# Reading a nanobody interface with Archease

The target is Archease from Candidatus Altarchaeota, possibly a single domain of it: MAYEFLDHTADLKFRASGKDFEEALAEAARALTEAIAGDSKIEAKILKEFTVTIHKPEILVHDFLQELVYMFSADHLLFADFDLELKESMGYRLTAKVKGEKYDPKRHKLKAEVKAVTYHELKAEESNDVFLIEVICDT

The starting nanobody (VHH), numbered sequentially and not by an antibody scheme, is: QVQLQESGGGLVQPGGSLRLSCAASGSLFNVRNVGWYRQAPGKQREPVAISDFLGDTIYAEPVKGRFTISRDNAQNKVYLQMNSLKPEDTAVYYCWLFRLGPGGESWGQGTQVTVSS

Every structure and binding outcome here comes from computation, not from experiment.

## The CDR2 face and neighbouring CDR3 residues

The first design makes the changes L54W+L100Y in the starting nanobody, which is the incumbent, or best design so far. Binder Leu54 in CDR2 grazes target Lys56, and Leu100 in CDR3 rests against the target's helical Asp63. The design underperforms in silico. The model cannot place it with confidence, so there are no new contacts to read. One or both rings may fit poorly beside these charged residues.

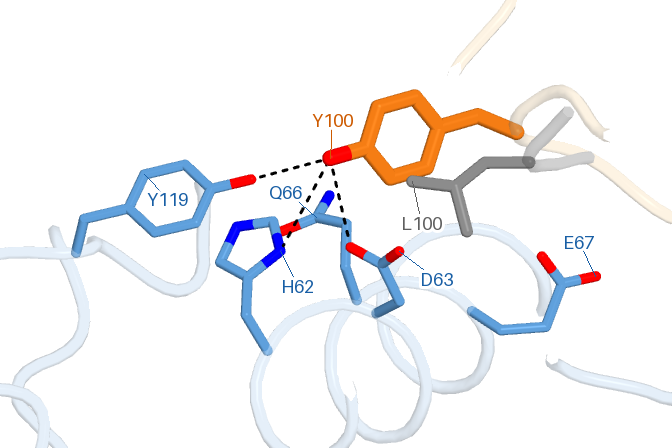
L100Y near target His62, Asp63 and Glu67, with the old side chain gray, the new one orange and target residues blue. Throughout, dashed lines are the polar contacts of just the one model drawn; the discussion ignores those that don't recur across predictions.

I50V shortens a CDR2 side chain that lies against Met90, in a target loop. The result is a poorer predicted binder, with no reliable docking. Valine keeps isoleucine's branching but has one carbon fewer, which suggests that this hydrophobic contact needs the longer reach.

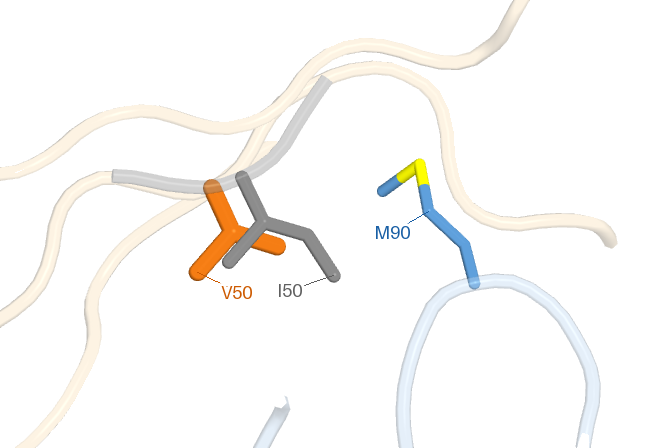
I50V beside target Met90.

In D52K+F98I, binder Asp52 starts with a hydrogen bond to target His55 and a salt bridge to Lys56, while binder Phe98 covers Val52 and Ile54 on a target strand. By the model, this design is less likely to bind. Its placement is uncertain. A lysine facing target Lys56 would plausibly turn attraction into repulsion, although the change at 98 may also contribute.

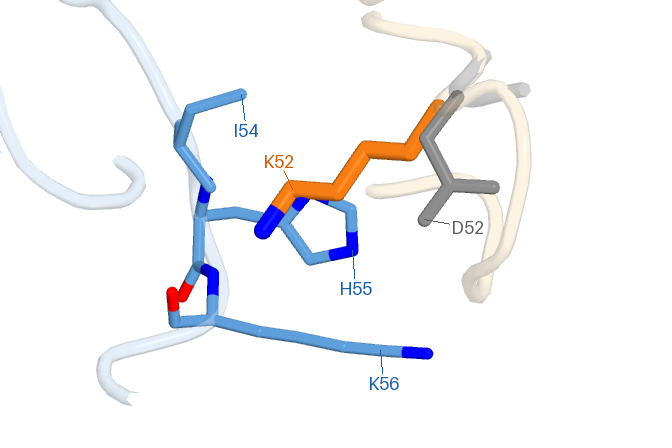
D52K, laid onto the incumbent's pose, with target Ile54, His55 and Lys56.

## Around the target's His55 and Lys56 loop

N33E replaces a CDR1 asparagine that hydrogen-bonds to the backbone of target Thr53. This design outperforms the incumbent in silico by a wide margin and takes its place. Glu33 lies against target Ile54 and His55 and hydrogen-bonds to both the backbone and the side chain of His55. Binder Asp52 gives up its own hydrogen bond to that histidine, and binder Pro102 leaves target Tyr70. The longer side chain probably brings its acceptor oxygens within reach of the loop, a gain that outweighs those losses.

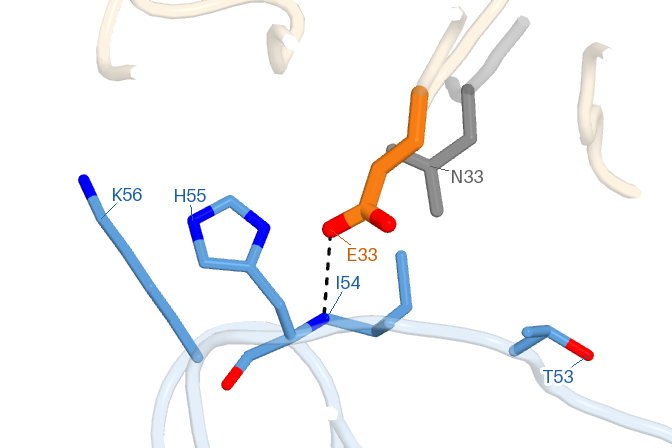
N33E with target Thr53, Ile54, His55 and Lys56.

With Glu33 carried forward, D56P changes a CDR2 aspartate that sits against target Lys56 and forms a salt bridge with it. The design is a far poorer predicted binder, and the model finds no convincing complex. Proline removes the charge and also constrains the backbone, so either a lost ion pair or a distorted CDR2 could be responsible.

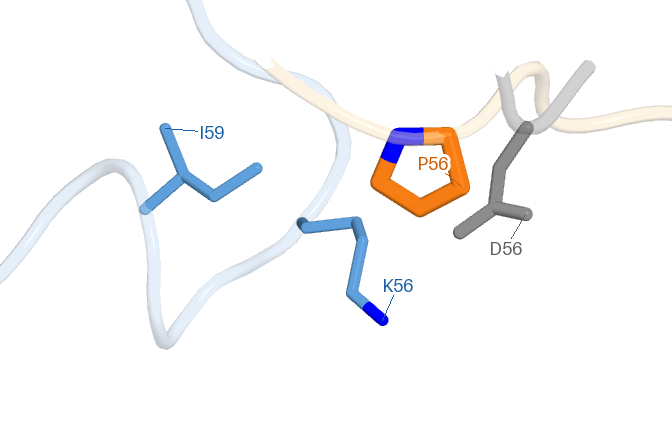
D56P near target Lys56 and Ile59.

Next comes F29S+E33Q+F98E. Binder Phe29 has no lasting target contact, Glu33 holds target His55, and Phe98 now lies along the target strand from Thr51 to Ile54. In silico the design underperforms badly, leaving no dependable pose. Glutamine swaps an acceptor oxygen for a donor group at 33, and glutamate at 98 may bury a charge beside nonpolar side chains. Neither effect can be separated from the change at 29.

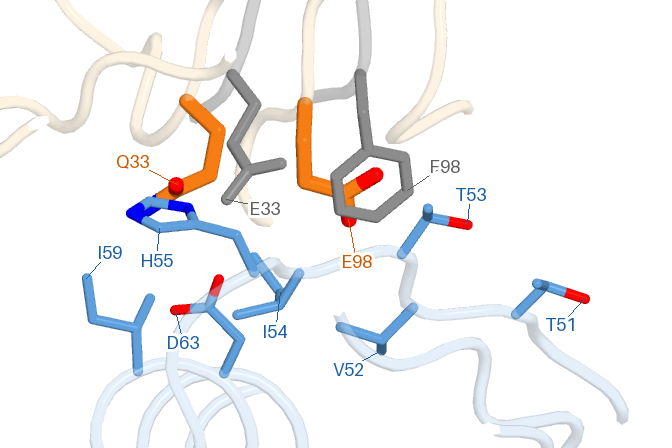
E33Q and F98E along target Thr51 to His55.

D52Q+E105Y alters two acidic binder residues. Asp52 touches target His55 and pairs with Lys56, and Glu105 in CDR3 pairs with target Arg93. The model rates this design much less likely to bind and cannot settle its orientation. Both replacements are neutral, so the loss of charge pairing is a reasonable explanation, though the share of each site is unknown.

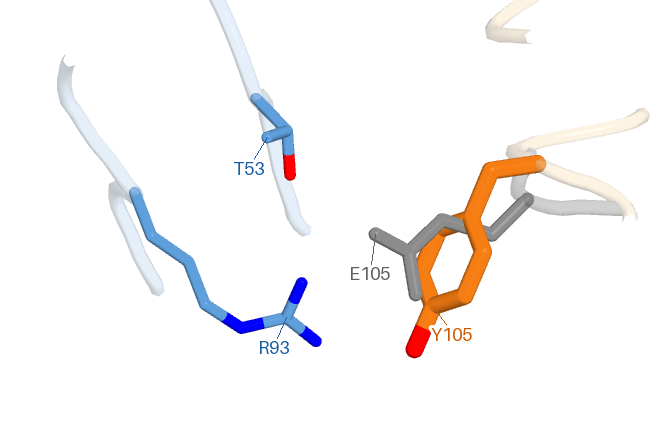
E105Y, laid onto the incumbent's pose, with target Thr53 and Arg93.

E33V changes only the glutamate that contacts target Ile54 and hydrogen-bonds to His55. It underperforms the incumbent in silico. Val33 still touches Ile54 but no longer engages His55. Elsewhere, binder Asp52 regains its hydrogen bond to the histidine, and binder Phe98 loses contact with target Ile54. A short nonpolar side chain apparently cannot stand in for glutamate's reach and hydrogen bonding.

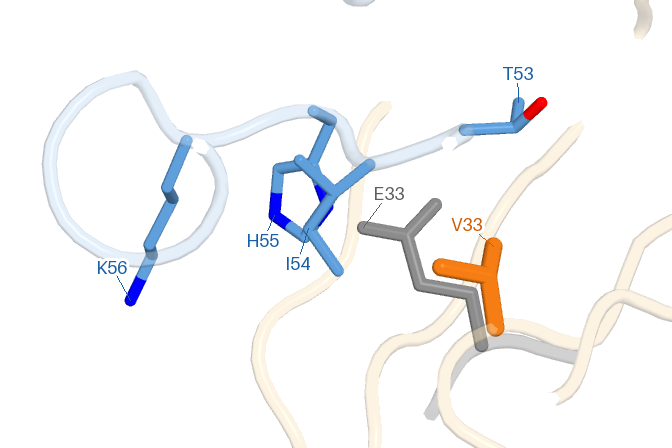
E33V beside target Ile54 and His55.

## The contacts flanking the loop

R32N+E33L+I58A spans CDR1 and CDR2. Binder Arg32 forms a salt bridge with target Asp63 and a hydrogen bond with Tyr119, Glu33 bonds to target His55, and Ile58 touches target His55 and Met90. This is a much poorer predicted binder, with no trustworthy placement. Asparagine lacks arginine's charge and length, leucine's side chain cannot hydrogen-bond, and alanine offers little surface, so any of the three could do harm.

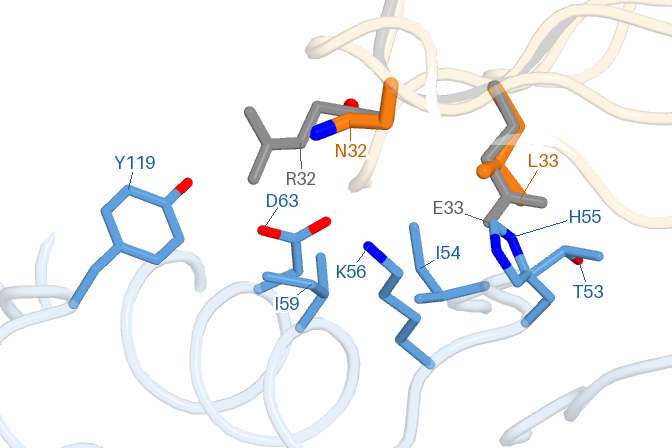
R32N and E33L, laid onto the incumbent's pose, near target His55, Asp63 and Tyr119.

In D56F+Y59K+F98G, the outgoing Asp56 pairs with target Lys56, Tyr59 brushes target Met90, and Phe98 covers the target strand. The design underperforms heavily in silico, and its binding mode is unresolved. As with D56P, a partner for Lys56 disappears, which hints that this charge matters. Glycine at 98 may also leave a gap or loosen CDR3, and the part played by Y59K is unknown.

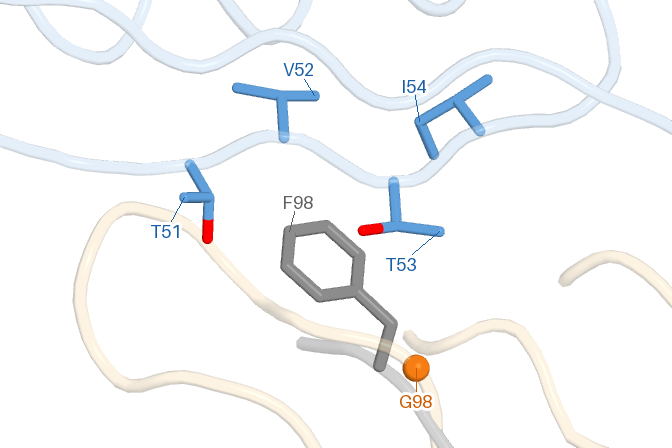
F98G, laid onto the incumbent's pose, over target Thr51 to Ile54.

R32T+E33Q+E105Q puts neutral polar side chains in place of Arg32, Glu33 and Glu105, the partners of target Asp63, His55 and Arg93 respectively. By the model, binding is far less likely. No well-defined complex emerges. Polarity alone seems insufficient across this set, although the design does not show which charge matters most.

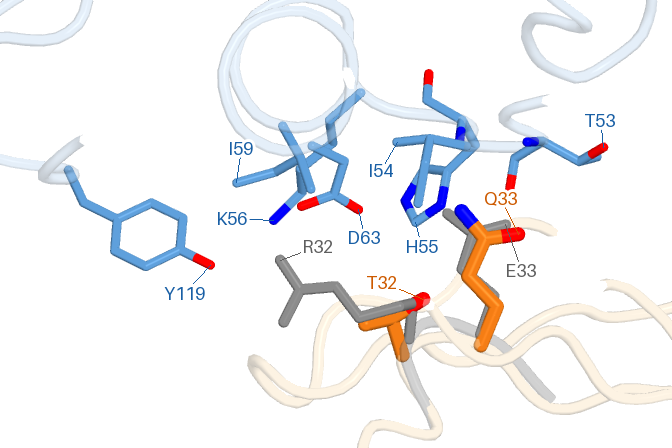
R32T and E33Q, laid onto the incumbent's pose, with target Ile54, His55, Asp63 and Tyr119.

D52Y+F53Y+E105Y introduces three tyrosines. Binder Asp52 and Glu105 pair with target Lys56 and Arg93, and binder Phe53 leans on target Ile59 and Tyr119. The outcome is a far poorer predicted binder that the model cannot dock reliably. It removes the same two acids as D52Q+E105Y, so lost salt bridges are again a likely cause, perhaps with crowding from the added bulk.

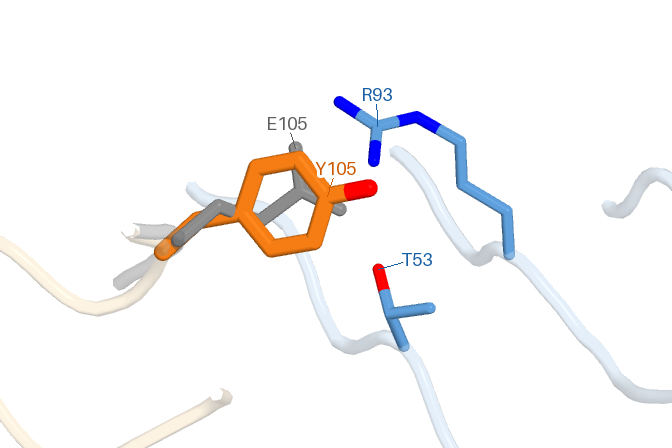
E105Y on the incumbent's pose, beside target Thr53 and Arg93.

## The target strand and the edge of CDR2

F98Y adds a hydroxyl to the binder ring that lies along target Thr51 to Ile54. The design is less likely to bind, by the model. Tyr98 keeps contact with target Val52, Thr53 and Ile54, and trades close packing at Thr51 for a hydrogen bond to its backbone. The contacts do not clearly explain the result. Possibly the new bond fails to repay the cost of taking the hydroxyl out of water.

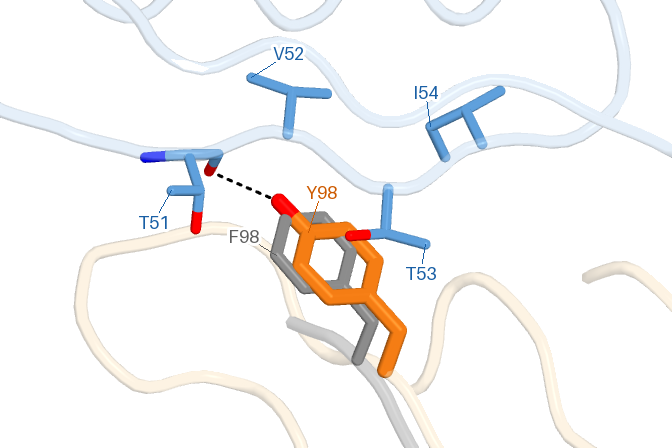
F98Y against target Thr51, Val52, Thr53 and Ile54.

L54E+G103N changes binder Leu54, which only skims target Lys56 and Ile59, and Gly103, which has no persistent target contact. The pair outperforms the incumbent in silico, and both changes are carried forward. Glu54 forms a salt bridge with target Lys56, joining binder Asp52 and Asp56 around that lysine, while Asn103 makes no stable contact in this design. The added charge pairing is the likelier cause, but replacing glycine could also affect the shape of CDR3.

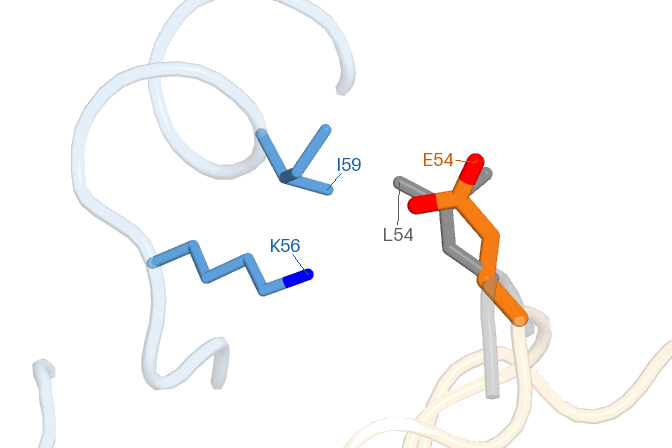
L54E near target Lys56 and Ile59.

In L28I+F98T+L100R, binder Leu28 has no regular target contact, Phe98 covers target Thr51 to Ile54, and Leu100 rests on target Asp63. The design is a better predicted binder and becomes the incumbent. Thr98 hydrogen-bonds to the backbone of target Thr53, and Ile28 stays out of contact. Arg100 only grazes Asp63, so a new salt bridge cannot be assumed. Elsewhere, binder Arg32 gains contact with target Ile54 and Ile59, and binder Pro102 with target Phe50. A smaller residue that bonds to the strand may let the loops settle closer, but no design isolates any of these changes.

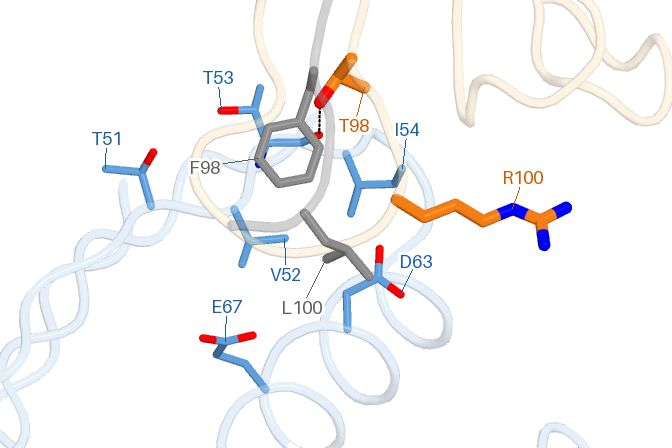
F98T and L100R with target Thr51 to Ile54, Asp63 and Glu67.

## The whole interface

The best design overall carries L28I+N33E+L54E+F98T+L100R+G103N: QVQLQESGGGLVQPGGSLRLSCAASGSIFNVREVGWYRQAPGKQREPVAISDFEGDTIYAEPVKGRFTISRDNAQNKVYLQMNSLKPEDTAVYYCWLTRRGPNGESWGQGTQVTVSS

It is a far better predicted binder than the starting nanobody, and its interface is modelled with confidence. In this complex binder Asn103 does engage the target, touching Phe50 and hydrogen-bonding to the backbone and side chain of Thr51.

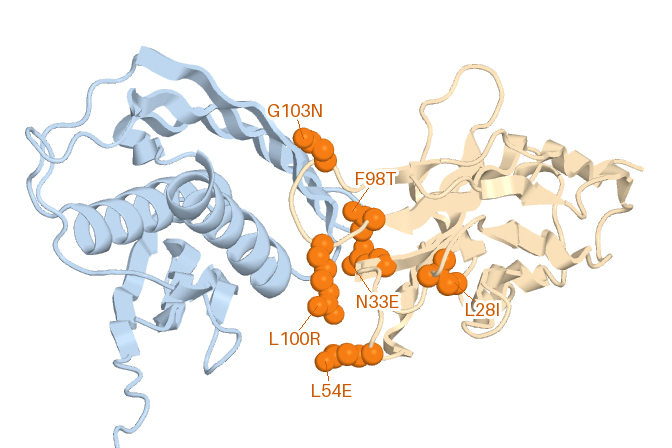
The final complex, with the target pale blue, the binder pale orange and side chains that differ from the start as orange spheres.

The predictions favor a binder that meets the target's His55 and Lys56 loop with acidic side chains. The clearest case is glutamate at binder position 33, which hydrogen-bonds to His55 and is preferred to both asparagine and valine. Binder Asp52, Glu54 and Asp56 surround target Lys56. On the flanks, the favored designs keep binder Arg32 for target Asp63 and Tyr119, and binder Glu105 for target Arg93, although these two are only ever changed alongside other residues.

Target Met90 is best met by nonpolar side chains, supplied by binder Pro47, Ile50 and Ile58. Along the target strand, the favored arrangement places binder Trp96 against Thr53, with hydrogen bonds from binder Thr98 and Asn103. Position 98 need not be aromatic, since threonine serves there in company with Ile28 and Arg100.

The predictions argue against valine at binder position 33 or 50, proline at 56 and tyrosine at 98, each unfavorable as a single change. They also disfavor large aromatics at 54 and 100 together, and combinations that neutralize or reverse the charges facing target His55, Lys56, Asp63 and Arg93.